# Design review: an antibody Fv against a halobacterial DsrE/DsrF-like family protein

Target sequence: MTGRQETVVHITTDEASGWEMALRNLQNLVRDRSVSTPPEEMSVVVNGPAVRFLLAGSPDAFKITKMAEAGVTISVCSNSLTRFDYDPEEIAEGATVVQSGIAEVVRAQQQGHHYLKLP

Starting Fv: VH: EVQLVQSGAEVKKPGASVKVSCKASGYNIETNYVHWVRQAPGQGLEWIGYIFPFFDDITYRRKFQGRVTMTADTSTSTVYMELSSLRSEDTAVYYCARIPRNYRVSTVEAYWGQGTLVTVSS VL: DVQVTQSPSSLSASVGDRVTITCRSSQSLQGSGGKNRLSWYLHKPGKAPQLLIYEASNRESGVPDRFSGSGSGTDFTLTISSLQPEDFATYYCQQYRGNVWTFGQGTKVEIK

Co-folded model of the target and the binder:
Amino acid sequence: MTGRQETVVHITTDEASGWEMALRNLQNLVRDRSVSTPPEEMSVVVNGPAVRFLLAGSPDAFKITKMAEAGVTISVCSNSLTRFDYDPEEIAEGATVVQSGIAEVVRAQQQGHHYLKLP
Amino acid sequence: EVQLVQSGAEVKKPGASVKVSCKASGYNIETNYVHWVRQAPGQGLEWIGYIFPFFDDITYRRKFQGRVTMTADTSTSTVYMELSSLRSEDTAVYYCARIPRNYRVSTVEAYWGQGTLVTVSS
Amino acid sequence: DVQVTQSPSSLSASVGDRVTITCRSSQSLQGSGGKNRLSWYLHKPGKAPQLLIYEASNRESGVPDRFSGSGSGTDFTLTISSLQPEDFATYYCQQYRGNVWTFGQGTKVEIK
Repeated sequence: MTGRQETVVHITTDEASGWEMALRNLQNLVRDRSVSTPPEEMSVVVNGPAVRFLLAGSPDAFKITKMAEAGVTISVCSNSLTRFDYDPEEIAEGATVVQSGIAEVVRAQQQGHHYLKLP
Repeated sequence: EVQLVQSGAEVKKPGASVKVSCKASGYNIETNYVHWVRQAPGQGLEWIGYIFPFFDDITYRRKFQGRVTMTADTSTSTVYMELSSLRSEDTAVYYCARIPRNYRVSTVEAYWGQGTLVTVSS
Repeated sequence: DVQVTQSPSSLSASVGDRVTITCRSSQSLQGSGGKNRLSWYLHKPGKAPQLLIYEASNRESGVPDRFSGSGSGTDFTLTISSLQPEDFATYYCQQYRGNVWTFGQGTKVEIK
């Protein structure tokens, strides 16, 4: 009885209220001892229109850096950044640019991680 | 420069409580784990728990559950650990520590407070 | 809860000796990204513990390269390639897989 399943959280919302709800639910998940999801066992993948919330100038950018410092893996889809004409160098410190967000989600599921779409 | 400065030594009787403070400077306690670790005389290091204020995430080792309370006051950059129902075996040096979980992202290295001696005697 | 056990409990060695300390975990410490959640600390009386190695094999800043860590999963080793007088201390392995930390019981290194 050995492996701990980790969680991949997938965020694609283009609404600020949805983004803020997703972040609150991540906090609630980390705090909940009944499901035991520590930050380092959580991977957040952001693709689609949601990538704009990871821009360093966005209101919640500092939270991305804080989550990464806590051990959360945060990936942002390069294909989505290109589609929306965002500069990957403008992404909040702590997030990692990956080629394809969907591929990151698939790889996580192939490793047996739980999938959670947020909001 | 990062500093963790703890409150001074305490002498307590069995059954009392002690509250140790840990004032941080040079980094943001909101976004960092603050751990408490103790060492009783002649014993090894023993982890008590951590607090991570940003997530409101507080985790205690099972042995201390029900006797320990950790809080943070981000406005004064201070973390507290309170241990109740003290016994003689709680005599130890208590350390607070900021220890990152992901060194590649953190700009702050591991740092420990100076330690606080708590003596429990009749 | 994950337990870690060190071996030996103590040892005596001369300056210049190679020293090896082992740490065995009751569960795999390998987590996300294949990283092993194990640290090694040095502790001297009257001083705060000092982090030497994190993620099983990465040296903390300022730690001399005579200290190295290795291992994966459940079996880990700290090696001091050439013991120096300042290395007289107690060494601890510490696991951080998940929320709860545990320390090994310690290995006291005494210089002959």

HC and LC mark the binder's heavy and light chains, each numbered sequentially rather than by an antibody scheme. All structures and binding outcomes here are computed from modelled interfaces, not measured.

The site combines a helical surface with charged loops. HC F52, F54 and F55 cover a patch formed by target V30, P39, M67 and A70, bordered by the basic R31, R33 and K66. CDR-H3 and the light chain approach target E6, E40 and E41, with target R4 nearby. Each trial modifies the template, meaning the best design so far.

## 1. HC D56M

HC D56, in CDR-H2, lies against target R31 and forms a salt bridge with it. D56M is expected to leave binding about as it is, and the template stands. Methionine still rests on the arginine, so nonpolar contact may offset the lost charge pair.

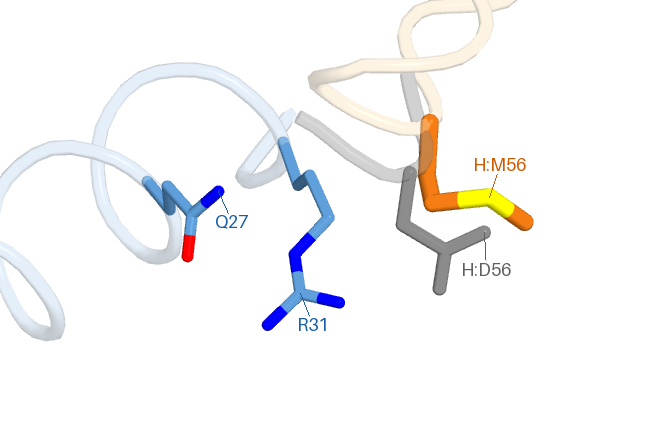
HC D56M beside target Q27 and R31, with the old side chain gray, the new one orange and target residues blue. These views use one predicted model apiece and draw its polar contacts as dashes; only those that persist from model to model count as bonds in the text.

## 2. LC N99D

LC N99, in CDR-L3, touches target P38. If N99D is introduced, binding is predicted to weaken, so it is dropped. The variant cannot be placed reliably, though repulsion from nearby target E40 and E41 is one possible cause.

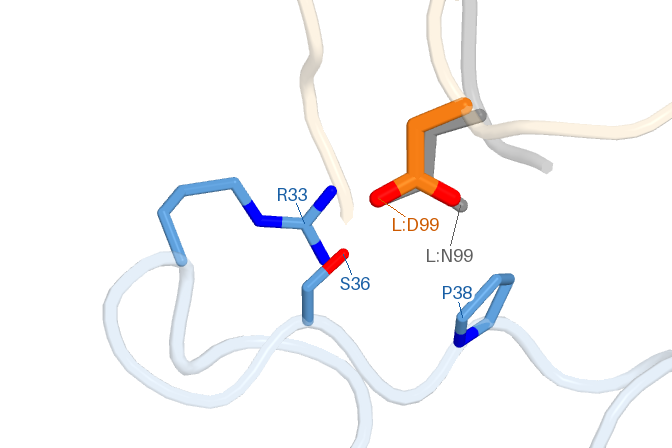
LC N99D laid onto the template's pose, with target R33, S36 and P38.

## 3. LC N99K

The same asparagine beside target P38 becomes lysine. Predicted binding after N99K is stronger, and this variant becomes the template.

LC K99 hydrogen-bonds to the backbone of target V30 and D32 and touches S36. The pose shifts, and HC D57 and T59 lose their bonds to target R33. Lysine probably suits this position because it reaches backbone carbonyls with a donor group, whereas asparagine is shorter and aspartate cannot donate.

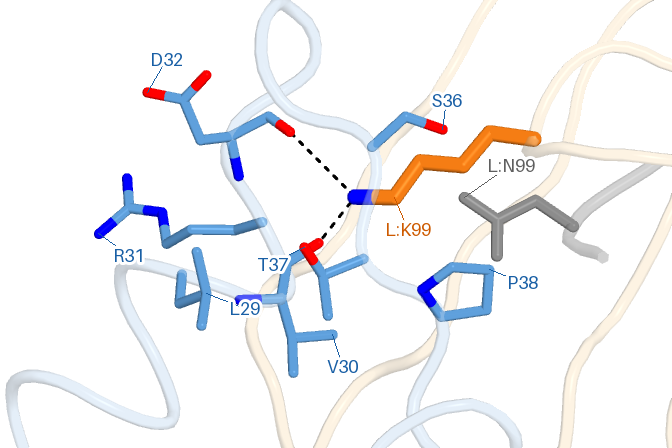
LC N99K with target V30, D32, S36 and P38.

## 4. HC D57Q/LC R97I

HC D57 now leans on target R31, while LC R97, in CDR-L3, pairs with target E41. Set against the template, the double variant is far inferior in modelled binding and is discarded. It has no dependable pose, and the loss cannot be assigned to either substitution.

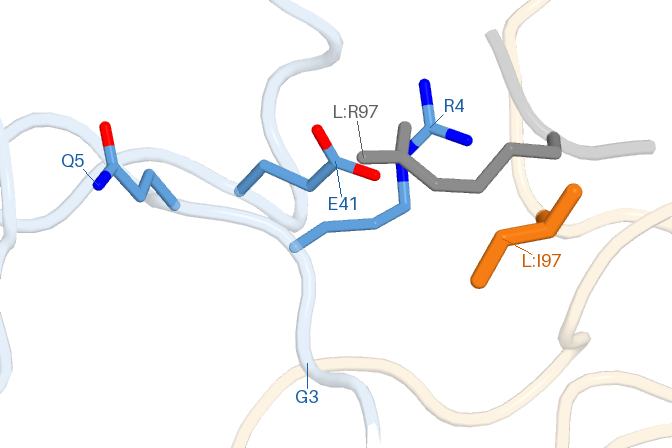
LC R97I with target G3, R4, Q5 and E41.

## 5. LC G98D

LC G98 only grazes target S36. Carrying G98D, the binder is predicted to interact more strongly than the template, and the substitution is kept. The aspartate forms a salt bridge with target R4, and LC S32 gains a hydrogen bond to target E6. The benefit likely comes from giving R4 a countercharge where it otherwise faces LC R97.

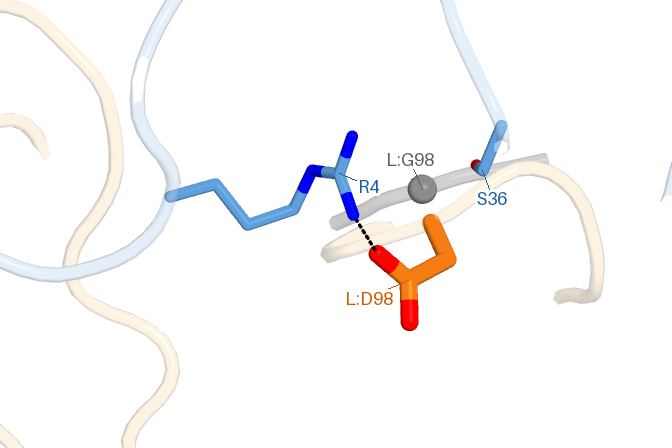
LC G98D with target R4 and S36.

## 6. HC D56E

HC D56 holds target R31 through packing, a backbone hydrogen bond and a salt bridge. D56E is expected to make little difference to binding and is not adopted. Glutamate keeps all but the salt bridge. As with methionine, that charge pair appears dispensable.

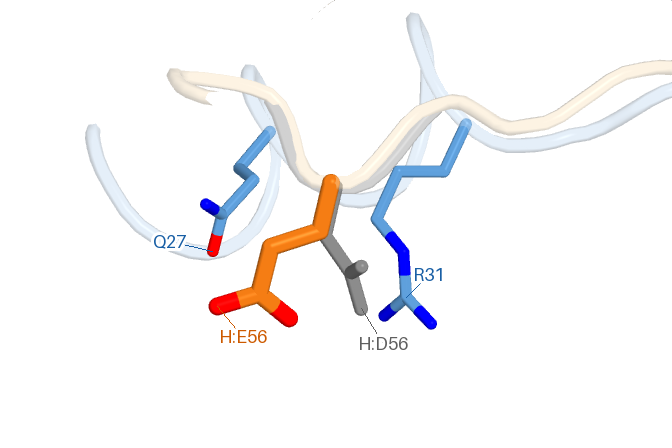
HC D56E with target Q27 and R31.

## 7. HC R101L/LC R97Y

HC R101, in CDR-H3, touches target P38 and forms salt bridges with E40 and E41. LC R97 presses against the like-charged target R4. With both substitutions introduced, binding is predicted to improve, and both enter the template.

LC Y97 hydrogen-bonds with the backbone of target R4, while HC L101 only skims target E40. LC S32 trades its contacts with target E6 for a backbone bond to R4, and LC R37 now sits near that arginine. Relief of repulsion at LC 97 may outweigh the lost salt bridges, but neither substitution is tested alone.

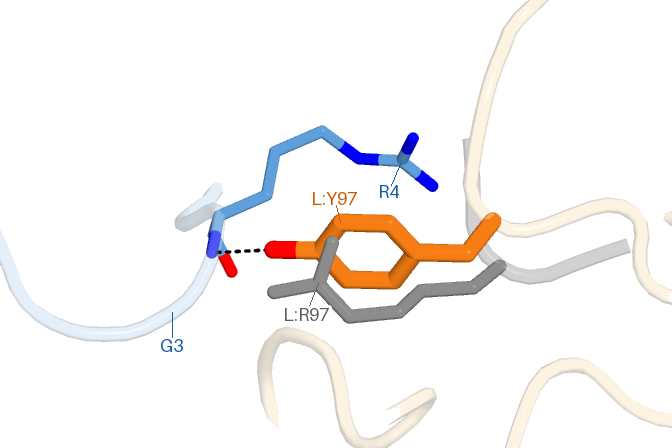
LC R97Y with target G3 and R4.

## 8. HC R104L

HC R104, in CDR-H3, pairs with target E6 and hydrogen-bonds to the backbone of E40. Computed binding after R104L is weaker, so arginine stays. Leucine scarcely reaches target E40, and LC S32 loses its backbone bond to target R4. This acidic region seems to need a long, positive hydrogen-bond donor.

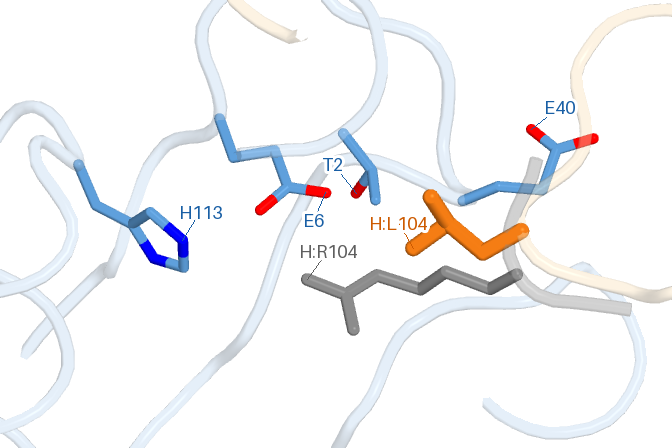
HC R104L with target T2, E6, E40 and H113.

## 9. HC E30M/F54Y

HC E30, in CDR-H1, forms a salt bridge with target K66, and HC F54 lies across target K63, K66 and M67. Compared with the template, the variant's predicted binding is far inferior, and it is set aside.

HC M30 makes no lasting contact. HC Y54 stays on target K66 and M67 and gains a backbone hydrogen bond with Q27, while HC F55 loses its own. The missing salt bridge, the added hydroxyl or both could be responsible.

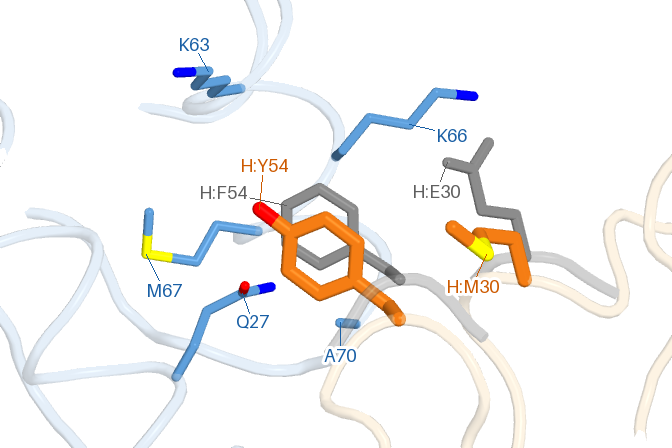
HC E30M/F54Y with target Q27, K63, K66, M67 and A70.

## 10. HC P100K

HC P100, in CDR-H3, has no consistent contact with the target. With P100K, the modelled interaction roughly matches that of the template, which is retained. Lysine hydrogen-bonds to the backbone of target E69, and HC Y103 replaces HC N102 against target E40. The new bond may only repay the loss of proline's rigidity.

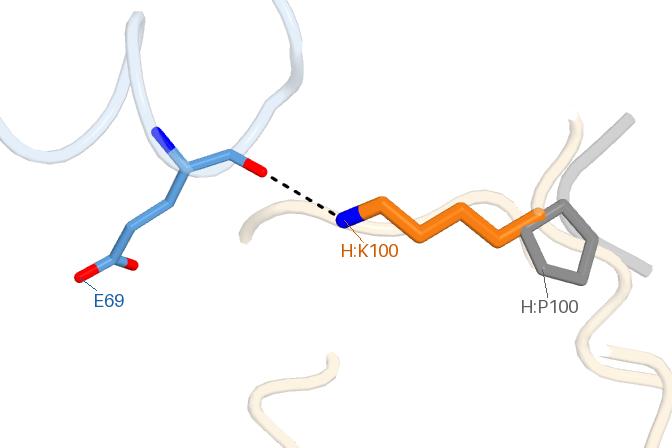
HC P100K with target E69.

## 11. HC F54S/L101N

HC F54 covers target K63, K66 and M67, whereas HC L101 just brushes target E40. F54S/L101N is expected to weaken binding greatly and is not kept. Serine makes no steady contact, and asparagine is as peripheral as leucine. Lost aromatic packing is the likelier cause, although the pair does not isolate it.

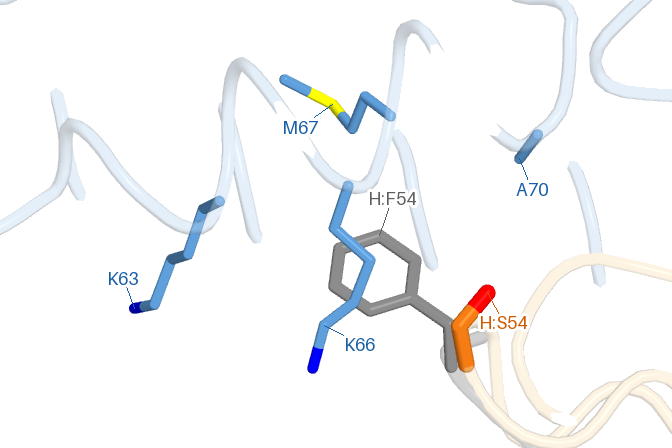
HC F54S with target K63, K66, M67 and A70.

## 12. HC N102D

HC N102 sits against target E40. If it becomes aspartate, binding is predicted to weaken, so the template is unchanged. HC D102 disengages and HC F54 leaves target K63, although HC Y33 picks up target E40. The two side chains are similar in size, which points to repulsion between carboxylates.

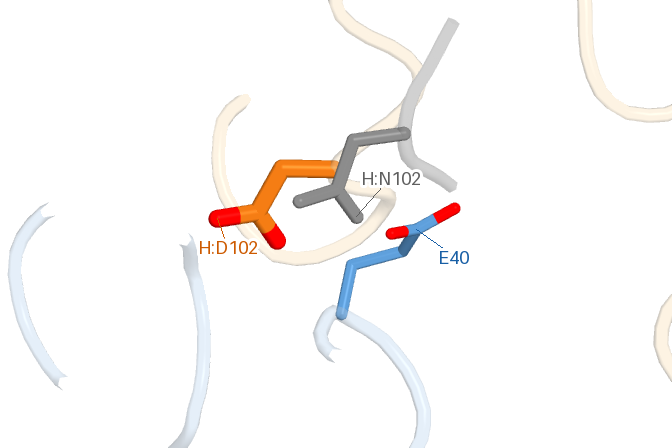
HC N102D with target E40.

## 13. LC R37N

LC R37, in CDR-L1, forms a salt bridge with target E41 but also lies close to target R4. Predicted binding after R37N is stronger, giving a new template.

Asparagine packs against target R4 and hydrogen-bonds to it. Elsewhere, HC Y33 engages target E40 and HC D56 regains packing on target R31, while HC F54 loses target K63 and LC Y97 gives up a bond to R4. Replacing a repulsive neighbour with a neutral partner is apparently worth more than the salt bridge.

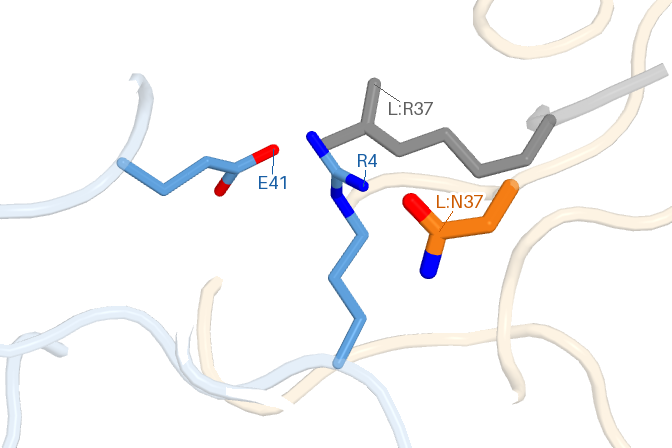
LC R37N with target R4 and E41.

## 14. HC N102D

This substitution recurs on the template carrying LC N37, where HC N102 still touches target E40. The variant's computed binding is far inferior, and asparagine is retained. No reliable pose emerges. Charge repulsion remains plausible, but the contacts do not explain why the penalty is larger here.

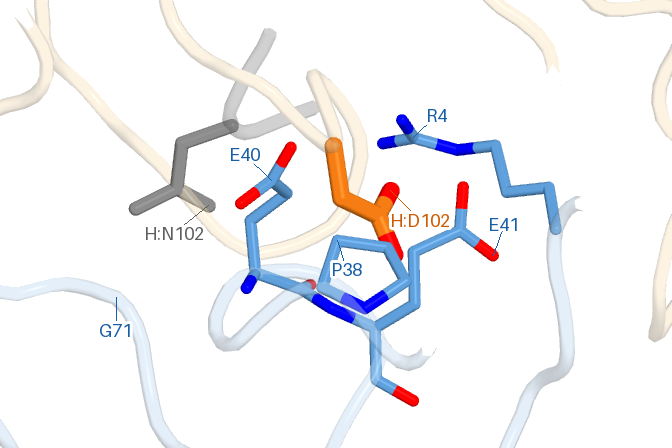
HC N102D laid onto the template's pose, with target R4, P38, E40, E41 and G71.

## 15. HC L101K/R104W

HC L101 lightly touches target R4 and E40, and HC R104 hydrogen-bonds to target T73 and the E40 backbone. Carrying L101K/R104W, the binder is predicted to interact far more weakly, and neither substitution is kept.

Lysine remains marginal, tryptophan finds no stable contact, and HC Y33 loses target E40. Removing the arginine's hydrogen bonds is a likely cause, consistent with R104L, though L101K may contribute.

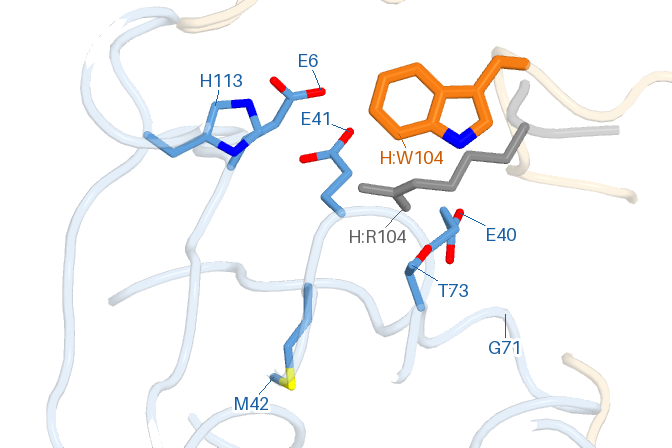
HC R104W with target E6, E40, E41 and T73.

## The resulting design

The best design is the variant from trial 13. It carries HC R101L and LC R37N/R97Y/G98D/N99K, has a confidently modelled interface, and is predicted to bind far better than the start.

Final Fv: VH: EVQLVQSGAEVKKPGASVKVSCKASGYNIETNYVHWVRQAPGQGLEWIGYIFPFFDDITYRRKFQGRVTMTADTSTSTVYMELSSLRSEDTAVYYCARIPLNYRVSTVEAYWGQGTLVTVSS VL: DVQVTQSPSSLSASVGDRVTITCRSSQSLQGSGGKNNLSWYLHKPGKAPQLLIYEASNRESGVPDRFSGSGSGTDFTLTISSLQPEDFATYYCQQYYDKVWTFGQGTKVEIK

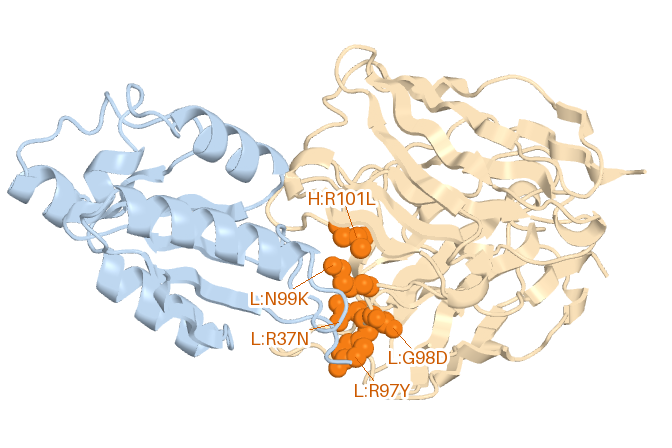
The final complex, with the target pale blue, the binder pale orange and side chains that differ from the start as orange spheres.

## What this target wants

On the helical surface, the predictions favor aromatic cover from HC F52, F54 and F55, with the acidic HC E30 against target K66. HC 56 tolerates methionine or glutamate, both of which maintain contact with target R31.

At the target's loops, they favor long, positive donors that reach backbone carbonyls: LC K99 at target V30 to D32, and HC R104 at target E40. Around target R4, they favor neutral hydrogen-bonding residues, namely LC N37 and, on paired evidence only, LC Y97. An aspartate at LC 98 also helps, although its salt bridge is not among the final contacts.

The predictions argue against aspartate at LC 99 or HC 102, a hydrophobic replacement for HC R104, and arginines crowding target R4. Both double variants that alter HC F54 fare far worse, as does HC D57Q/LC R97I, so changes at those positions are best examined singly.